The target is human COQ4 (ubiquinone biosynthesis protein COQ4 homolog, mitochondrial).

Target sequence, whose residues carry no prefix: SDGAGPLYSHHLPTSPLQKGLLAAGSAAMALYNPYRHDMVAVLGETTGHRTLKVLRDQMRRDPEGAQILQERPRISTSTLDLGKLQSLPEGSLGREYLRFLDVNRVSPDTRAPTRFVDDEELAYVIQRYREVHDMLHTLLGMPTNILGEIVVKWFEAVQTGLPMCILGAFFGPIRLGAQSLQVLVSELIPWAVQNGRRAPCVLNLYYERRWEQSLRALREELGITAPPMHVQGLA

Starting antibody Fv, numbered sequentially along its heavy (H:) and light (L:) chains: VH: QVQLVQSGAEVKKPGASVKVSCKASGYTFTDYYMHWVRQAPGQGLEWMGYINPNSGGTKYAQNFQDRVTMTRDTSISTAYMELSRLRSDDTAVYYCAREGKTNYFWGYFDYWGQGTTVTVSS VL: DIVMSQSPSSLSASVGDRVTITCKSSQSVLYSRNNKNYLAWYQQKPGKSPKLLIYWASTRESGVPDRFSGSGSGTDFTLTISSLQPEDFATYYCQQYYSYYTFGQGTKLEIK

Folding the sequences together gives this model.
């Protein structure tokens, strides 16, 4: 009716049947072509409701996480001051994040907007997860190549339990050669799982307020250990 | 040198609004959260809320949630606190206070403004 | 909100006395990830803005005399002035900064 505006920008309300069809279709398309990132996003939005509630609830109980939910910070090219990040001390989170972006030739641009989550707060949670993904690369010391992405996905699957992370972790290795797959299984997955279990939920970190923090000190705070090998080199 | 300079004393009638300013100097204004704290005559300190001057994001104490608005103008490094529907018990000194940075997430208040006396009387 | 309770509300003491002010929080302000208590103490002299004395429950701010010390953990905290001086006449406030920000109601210290 006229009195029902969208719950948030870009929201597309869908019935449970429509969600089921979108989830099934997006899962099929993502399995057929894993590079359909739009289908992975649809899958996450249509299947993640319960997991997102668990994540949101634990964020509310954490003082830092609660502040993130209140202030709704965003990480994008329009919100970052790259000149400020360049001015930070060597080894700080912000300086190392900038180094990660430069070395890997990536942008902090957002992916497609969240559309199919029927709760405004949960929509922010999944959007925040997508935006902080590159920060997890910096924190874990993982590059953006296929192997590095899979290792981060294993960490994310343990940390979040999101169905799309679990699927990415299990099916992402299909694209690896035999040598990379063996290293992944024998060395990198155990490391990612151990760190994912030990570290507190990394969605509770207000990265934008921590730019000046030493990356080494932050890793110590979280209990994150050095990776067992260089996947592309750590900054 | 860090300084927080607040606007002058105000006398208001019940039902009116007051807007207090806090001009920051000696540091990068957008890097530090700004807080507002009030103190009624003979009473203690009462936290009113904060603004993140970079994003404009705010959090207000529950007692003020429906009456207070905190804003900022980054071009002149100035934070504002507006309190509406004033009552006689809103008579107080209103302070701005900067949240210091630490190696950890939250900080304590390291610099305070001189205070702005707001008197609400009929 | 975490409620902060101070005691006593006021006290009188002589120069040279040892003075103890307590502060209790309704919830723990100890952050397990860094093992720090998010508790500060402020001094406010009449007609002046508050001044930071102690942060992290026990760390003195630069320029604060050694006679001021803080202790405690979790929910129970203490500010101690070991040998009271005439300039210590003031009101003292504790403040938590663990989950948003709240102050104790204050303790007025009068020196006889």
């Amino acid at each position: 009716s006229d009195g029902a505006g969208p719950l948030y920008s870009h929201h597309l309300p869908t019935s449970p049947l429509q969600k089921g069809l979108l989830a099934a279709g997006s899962a099929a398309m993502a399995l057929y072509n894993p590079y359909r990132h739009d289908m992975v996003a649809v899958l996450g939005e249509t299947t993640g409701h319960r997991t997102l509630k668990v994540l949101r609830d634990q964020m509310r109980r954490d003082p830092e996480g609660a502040q993130i939910l209140q202030e709704r910070p965003r990480i994008s090219t329009s919100t970052l001051d790259l000149g400020k990040l360049q001015s930070l001390p060597e080894g700080s989170l912000g300086r190392e994040y900038l180094r990660f972006l430069d070395v890997n030739r990536v942008s902090p641009d957002t992916r497609a907007p969240t559309r199919f989550v029927d709760d405004e707060e949960l929509a922010y949670v999944i959007q925040r997860y997508r935006e902080v993904h590159d920060m997890l690369h910096t924190l874990l010391g993982m590059p953006t190549n296929i192997l590095g992405e899979i290792v981060v996905k294993w960490f994310e699957a343990v940390q979040t339990g999101l169905p799309m992370c679990i699927l990415g972790a299990f099916f992402g290795p299909i694209r690896l050669g035999a040598q990379s797959l063996q290293v992944l299984v024998s060395e990198l997955i155990p490391w990612a799982v151990q760190n994912g279990r030990r570290a507190p939920c990394v969605l509770n970190l207000y990265y934008e307020r921590r730019w000046e923090q030493s990356l080494r000190a932050l890793r110590e705070e979280l209990g994150i250990t050095a990776p067992p090998m260089h996947v592309q080199g750590l900054a | 040198q860090v300084q927080l300079v607040q606007s002058g004393a105000e006398v208001k009638k019940p039902g009116a609004s007051v807007k207090v300013s806090c001009k920051a100097s000696g540091y990068t204004f957008t890097d530090y959260y700004m807080h507002w704290v009030r103190q009624a005559p003979g009473q203690g300190l009462e936290w009113m809320g904060y603004i993140n001057p970079n994003s404009g994001g705010t959090k207000y104490a529950q007692n003020f949630q429906d009456r207070v608005t905190m804003t900022r103008d980054t071009s002149i490094s100035t934070a504002y606190m507006e309190l509406s529907r004033l009552r006689s018990d809103d008579t107080a000194v209103y302070y701005c206070a900067r949240e210091g940075k630490t190696n950890y997430f939250w900080g304590y208040f390291d610099y305070w403004g001189q205070g702005t006396t707001v008197t609400v009387s009929s | 909100d975490i409620v902060m309770s101070q005691s006593p509300s006021s006290l009188s003491a002589s120069v040279g006395d040892r003075v103890t002010i307590t502060c209790k929080s309704s919830q723990s302000v100890l952050y397990s990830r860094n093992n720090k208590n998010y508790l500060a103490w402020y001094q406010q002299k009449p007609g002046k803005s508050p001044k930071l004395l102690i942060y992290w429950a026990s760390t003195r701010e630069s320029g604060v005399p050694d006679r001021f010390s803080g202790s405690g953990s979790g929910t129970d905290f203490t500010l101690t002035i070991s040998s009271l001086q005439p300039e210590d006449f003031a009101t003292y406030y504790c403040q938590q900064y663990y989950s948003y920000y709240t102050f104790g109601q204050g303790t007025k210290l009068e020196i006889k």

Every effect reflects how a structure prediction model rates the interface, so structures and outcomes alike are computed, not measured.

Trial 1 makes L:Arg33→Trp in CDR-L1 and is predicted to be neutral. The antibody has no reliable placement on COQ4 with either the charged arginine or the large aromatic ring, so there are no contacts to compare. The starting design remains the parent sequence.

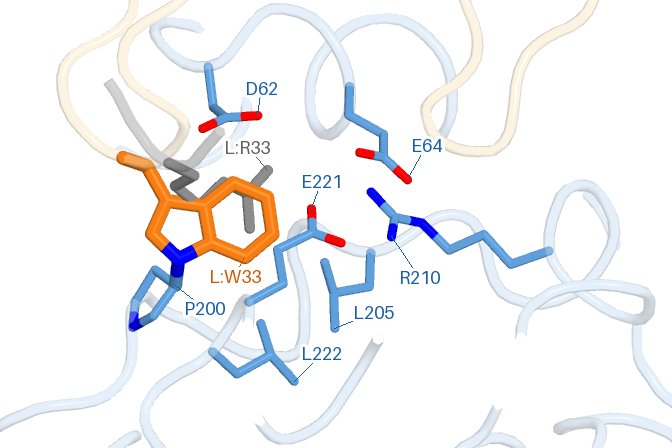
L:Arg33→Trp, with the old side chain in gray, the new one in orange and target residues, including Glu64, Pro200 and Leu205, in blue. Each close-up shows one of several predicted models, with close polar atoms joined by dashes; the text follows the consensus of the predictions, so the two can differ.

Trial 2, H:Thr102→Pro in CDR-H3, gives a predicted gain and becomes the parent sequence. Proline restricts the backbone and might favor a useful loop shape, but the docking is still uncertain and contacts cannot explain the result.

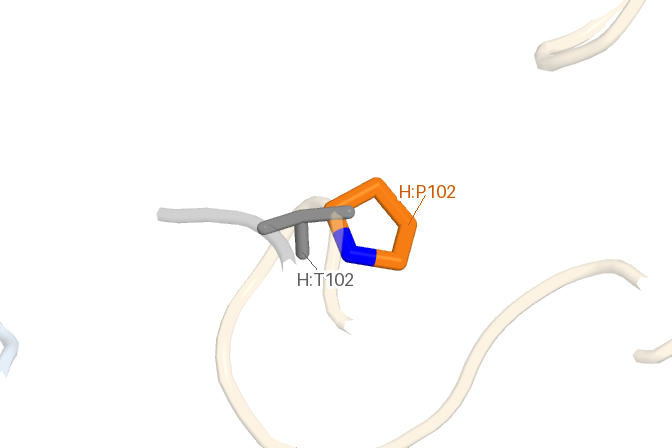
H:Thr102→Pro, with no target residue near enough to be drawn.

In trial 3, H:Tyr33→His/L:Arg33→His, predicted affinity decreases. Both CDR1 loops receive a smaller, mostly uncharged side chain. Neither design settles convincingly on the target, so the loss cannot be traced to a contact or assigned to one mutation, and both are dropped.

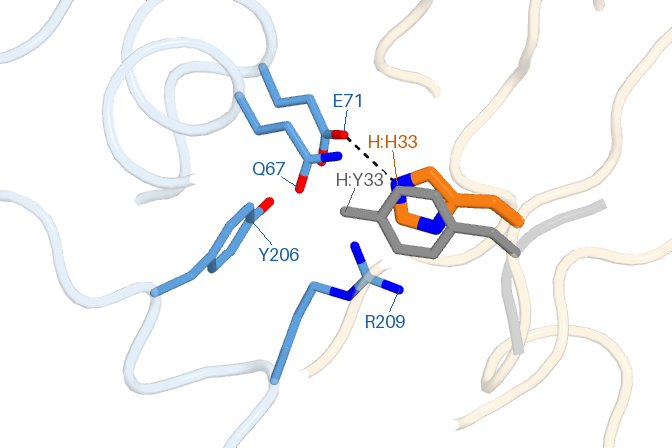
H:Tyr33→His with target residues Gln67, Glu71, Tyr206 and Arg209.

Trial 4 combines H:Phe105→Ile/L:Tyr100→Trp and produces a large predicted gain. The antibody now adopts a well-defined position, with L:Trp100 of CDR-L3 lying against Ala66, Gln67 and Gln70 on a target helix. The broad indole plausibly covers this surface better than tyrosine can. H:Ile105, in CDR-H3, makes no consistent contact, which points toward the tryptophan, although this trial alone cannot separate the two. Both enter the parent sequence.

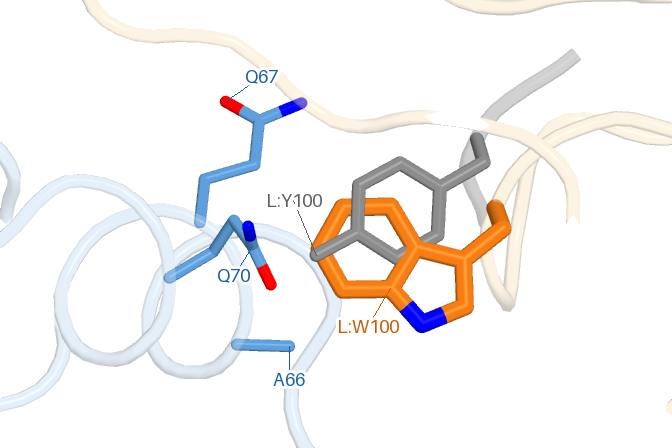
L:Tyr100→Trp with target residues Ala66, Gln67 and Gln70.

Trial 5, H:Ile105→Tyr, leaves predicted affinity about the same. Unlike isoleucine, the tyrosine reaches the target, resting against Arg210 and Glu221 and hydrogen bonding to the latter. Elsewhere, L:Arg33 gains a hydrogen bond to the Asn204 backbone, while H:Tyr33 loses one to Tyr206. These changes may offset each other, and the parent sequence keeps isoleucine.

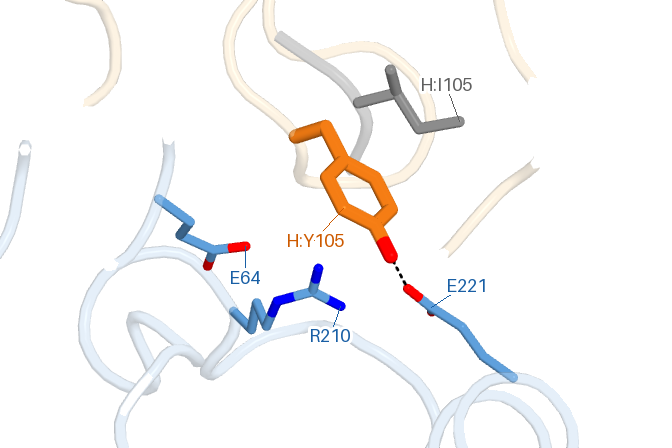
H:Ile105→Tyr with target residues Glu64, Arg210 and Glu221.

Trial 6 makes H:Pro102→Thr/H:Asn103→His/H:Ile105→Tyr, a set predicted to be neutral. The first two CDR-H3 positions have no lasting contact before or after. H:Tyr105 again hydrogen bonds to Glu221, L:Arg33 engages Leu205 and the Asn204 backbone, and H:Asp31 no longer sits close to the similarly charged Glu212. These changes look favorable, so the contacts do not explain the flat result. Nothing is carried forward.

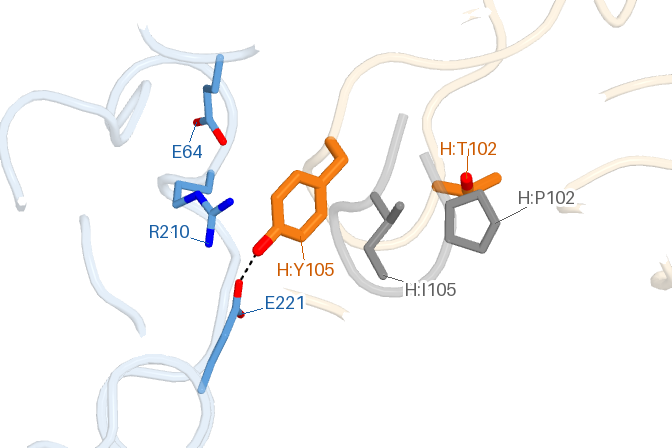
H:Pro102→Thr/H:Ile105→Tyr with target residues Glu64, Arg210 and Glu221.

With H:Ser55→Arg/H:Ile105→Phe in trial 7, predicted binding is weaker. In CDR-H2, H:Ser55 only grazes Glu71, whereas the longer arginine reaches Thr79 and hydrogen bonds to its backbone. H:Phe105 meets Arg209 and Arg210, but H:Tyr104 loses its packing against Arg210, and H:Tyr33 trades its bond to Tyr206 for contact with Gln67. One like-charge pairing, H:Asp31 with Glu212, gives way to another, H:Lys101 with Lys84. The new contacts seem to come at the cost of a shifted interface, and the parent sequence stays as it is.

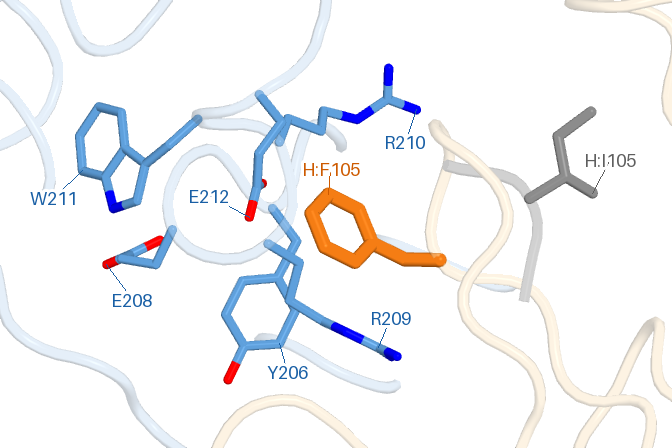
H:Ile105→Phe, with the old binder laid onto the new pose, near target residues including Tyr206, Arg209, Arg210 and Glu212.

Trial 8, H:Ile105→Tyr/L:Tyr38→Trp, brings no clear predicted change. H:Tyr105 forms its usual bond to Glu221, and either aromatic residue at the CDR-L1 position touches Pro63, so the larger ring finds no new partner. Added contacts from H:Tyr104 and H:Trp106 to Arg210, and from H:Tyr33 to Gln67, yield no evident advantage. The pair is not retained.

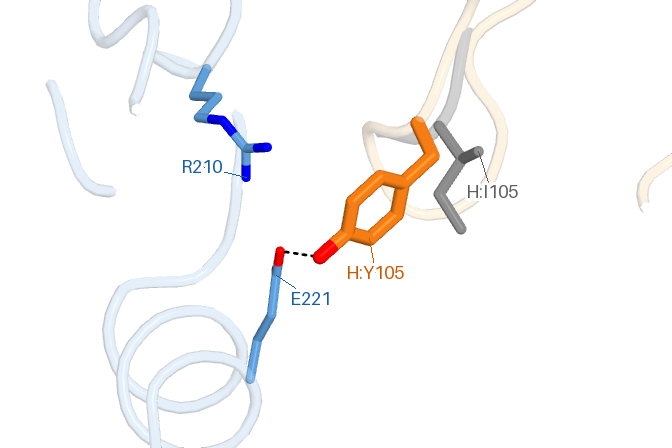
H:Ile105→Tyr with target residues Arg210 and Glu221.

Trial 9 makes H:Pro102→Thr/H:Ile105→Phe, and predicted binding is essentially unchanged. H:Thr102, like the proline, has no stable contact, while H:Phe105 leans on Glu221. The variant is not adopted, but it is informative: both mutations restore starting residues, leaving L:Trp100 as the only difference from the starting design. That tryptophan is therefore sufficient for the large predicted gain, and the proline is dispensable in this setting.

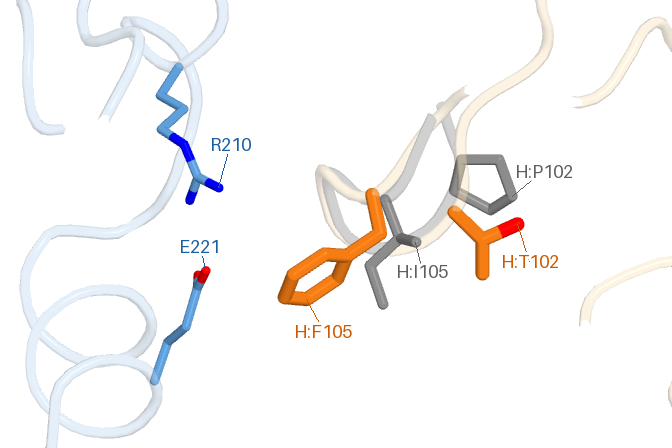
H:Pro102→Thr/H:Ile105→Phe with target residues Arg210 and Glu221.

The variant in trial 10, H:Pro102→Thr/H:Ile105→Tyr/L:Tyr97→His, is expected to be a stronger binder and becomes the parent sequence. H:Tyr105 adds its hydrogen bond to Glu221, the H:Tyr104 backbone bonds to Arg210, and L:Arg33 contacts Leu205 and bonds to the Asn204 backbone. The same heavy-chain mutations are part of the neutral set in trial 6, which suggests a role for L:His97 without isolating it. Neither tyrosine nor histidine at this CDR-L3 position consistently touches the target, so any contribution is probably indirect, perhaps through how the loops sit together.

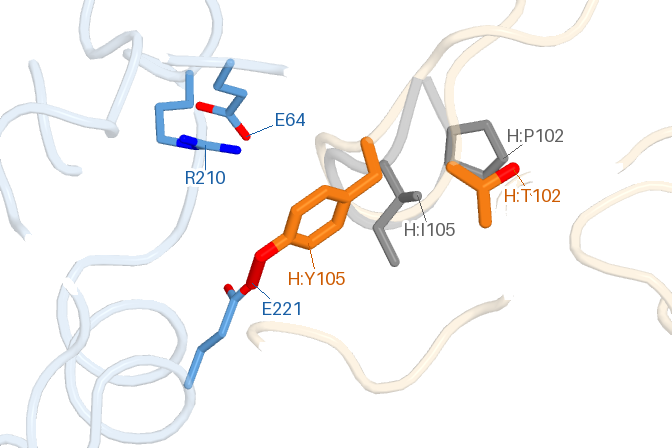
H:Pro102→Thr/H:Ile105→Tyr with target residues Glu64, Arg210 and Glu221.

Trial 11, H:Arg98→Lys/L:Tyr38→Trp/L:His97→Tyr, gives a slight predicted loss. L:Trp38 keeps the contact with Pro63, and the other two positions have no regular partner on the target in either form. H:Trp106 picks up Tyr206, but H:Tyr104 loses its hydrogen bond to the Egu212 backbone. The result fits a modest benefit from L:His97, though any of the three mutations could contribute. None is kept.

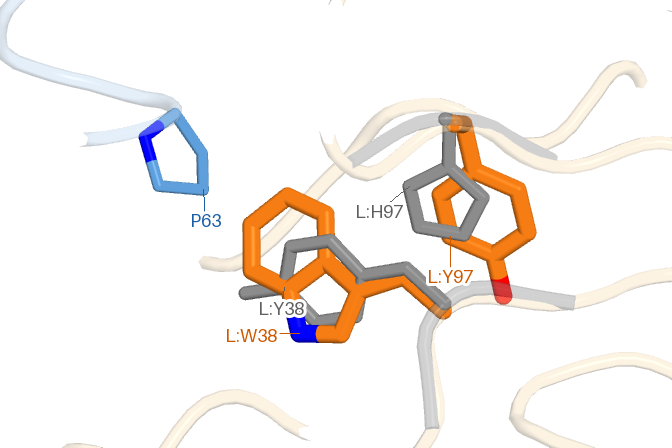
L:Tyr38→Trp/L:His97→Tyr with target residue Pro63.

Trial 12 pairs H:Lys101→Tyr/L:His97→Tyr and is predicted to be strongly deleterious. The antibody can no longer be placed reliably, although neither replaced residue holds a persistent contact in the parent sequence. Because L:Tyr97 is tolerated in earlier designs, the CDR-H3 mutation is the likelier cause. A bulky ring might distort the loop, or the lysine's charge might be useful near Glu212. The parent sequence is unchanged.

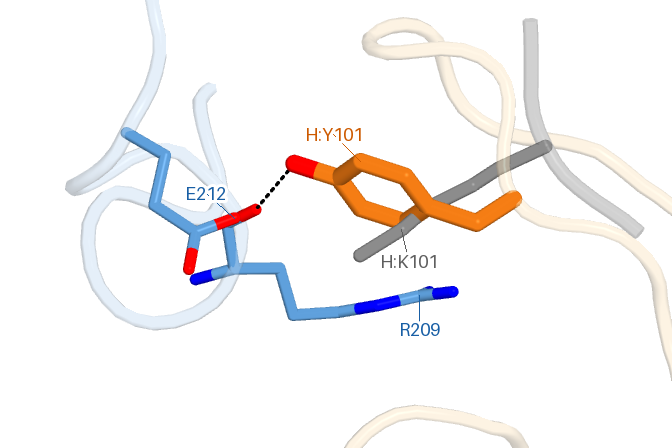
H:Lys101→Tyr with target residues Arg209 and Glu212.

In trial 13, H:Tyr104→Ser/L:Tyr98→Ile, predicted affinity holds roughly level. Serine gives up the ring's packing against Arg210 and Glu212, yet keeps the backbone hydrogen bond to Arg210, still touches Gln213 and forms its own bond to Glu212. L:Ile98 covers Pro63 as the tyrosine does. A new salt bridge from H:Lys101 to Glu212, and contacts from H:Trp106 to Tyr206 and L:Arg33 to Glu221, may compensate for the lost packing. Neither ring appears essential, but the parent sequence retains both.

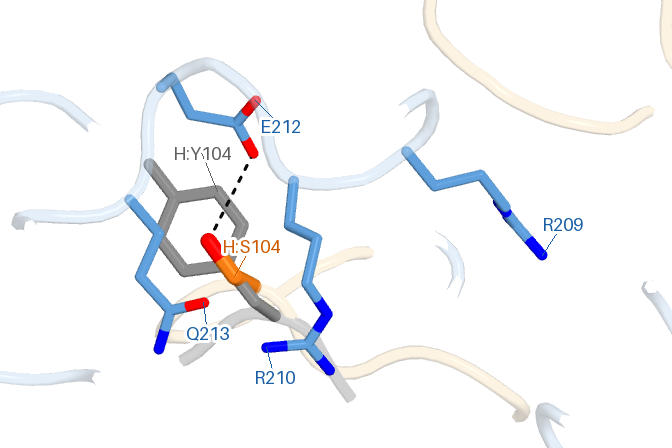
H:Tyr104→Ser with target residues Arg209, Arg210, Glu212 and Gln213.

Trial 14 makes H:Asn52→Lys/L:Tyr31→Lys, and predicted affinity decreases sharply. In the parent sequence, H:Asn52 of CDR-H2 hydrogen bonds to Glu71, while L:Tyr31 of CDR-L1 bonds to Asp62 and lies against Asp62 and Pro63. With two lysines, no dependable binding mode remains. Positive charges might seem suited to these acidic partners, but the sites probably depend on a fit that long, flexible side chains cannot reproduce. Either mutation or both could be responsible, and neither is adopted.

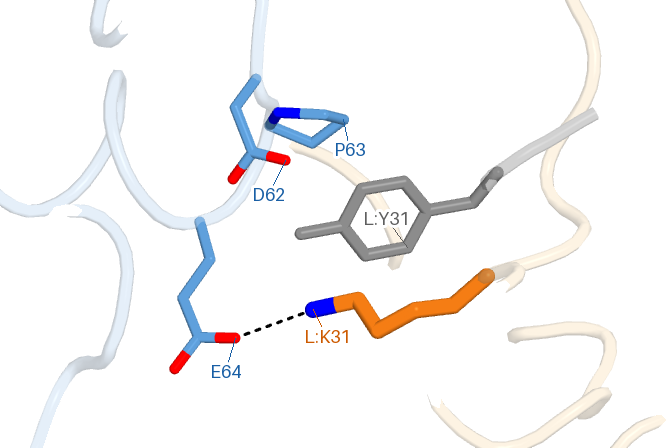
L:Tyr31→Lys with target residues Asp62, Pro63 and Glu64.

The best design overall comes from trial 10. It differs from the start by H:Phe105→Tyr/L:Tyr97→His/L:Tyr100→Trp, has a confidently modelled interface and is expected to be a much stronger binder.

Final sequence: VH: QVQLVQSGAEVKKPGASVKVSCKASGYTFTDYYMHWVRQAPGQGLEWMGYINPNSGGTKYAQNFQDRVTMTRDTSISTAYMELSRLRSDDTAVYYCAREGKTNYYWGYFDYWGQGTTVTVSS VL: DIVMSQSPSSLSASVGDRVTITCKSSQSVLYSRNNKNYLAWYQQKPGKSPKLLIYWASTRESGVPDRFSGSGSGTDFTLTISSLQPEDFATYYCQQHYSWYTFGQGTKLEIK

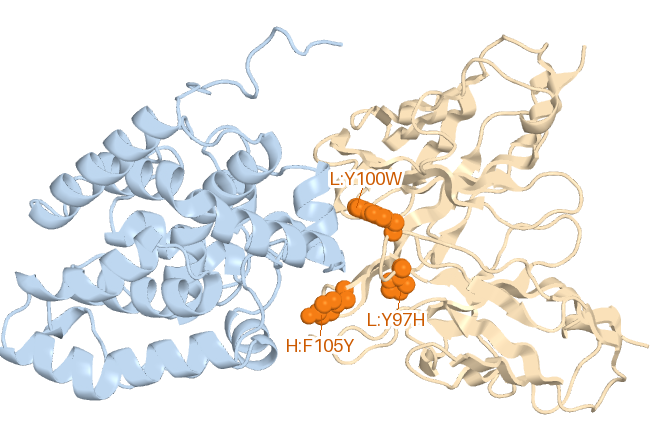
The whole final complex, with the target in pale blue, the binder in pale orange and side chains that differ from the start as orange spheres.

Above all, the predictions favor L:Trp100 against the helix bearing Ala66, Gln67 and Gln70. Hydrogen-bonding side chains surround this anchor: H:Tyr33, H:Tyr50 and H:Asn52 engage Glu71, while H:Trp106 and L:Tyr101 engage Gln67. L:Tyr31 bonds to Asp62 and shares Pro63 with L:Tyr38 and L:Tyr98, where tryptophan and isoleucine, respectively, are tolerated. Modelled salt bridges join H:Asp31 to Lys84, H:Glu99 to Arg209 and L:Arg33 to Glu64. In CDR-H3, the H:Tyr104 ring appears replaceable, and H:Tyr105 facing Glu221 brings a predicted gain only in the combination that includes L:His97.

The predictions disfavor replacing H:Asn52 and L:Tyr31 together with lysines, as well as the combinations that put tyrosine in place of H:Lys101 or arginine in place of H:Ser55. Extra contacts alone often leave predicted binding unchanged, so the favored approach is to secure the tryptophan anchor and preserve the polar network and loop residues around it.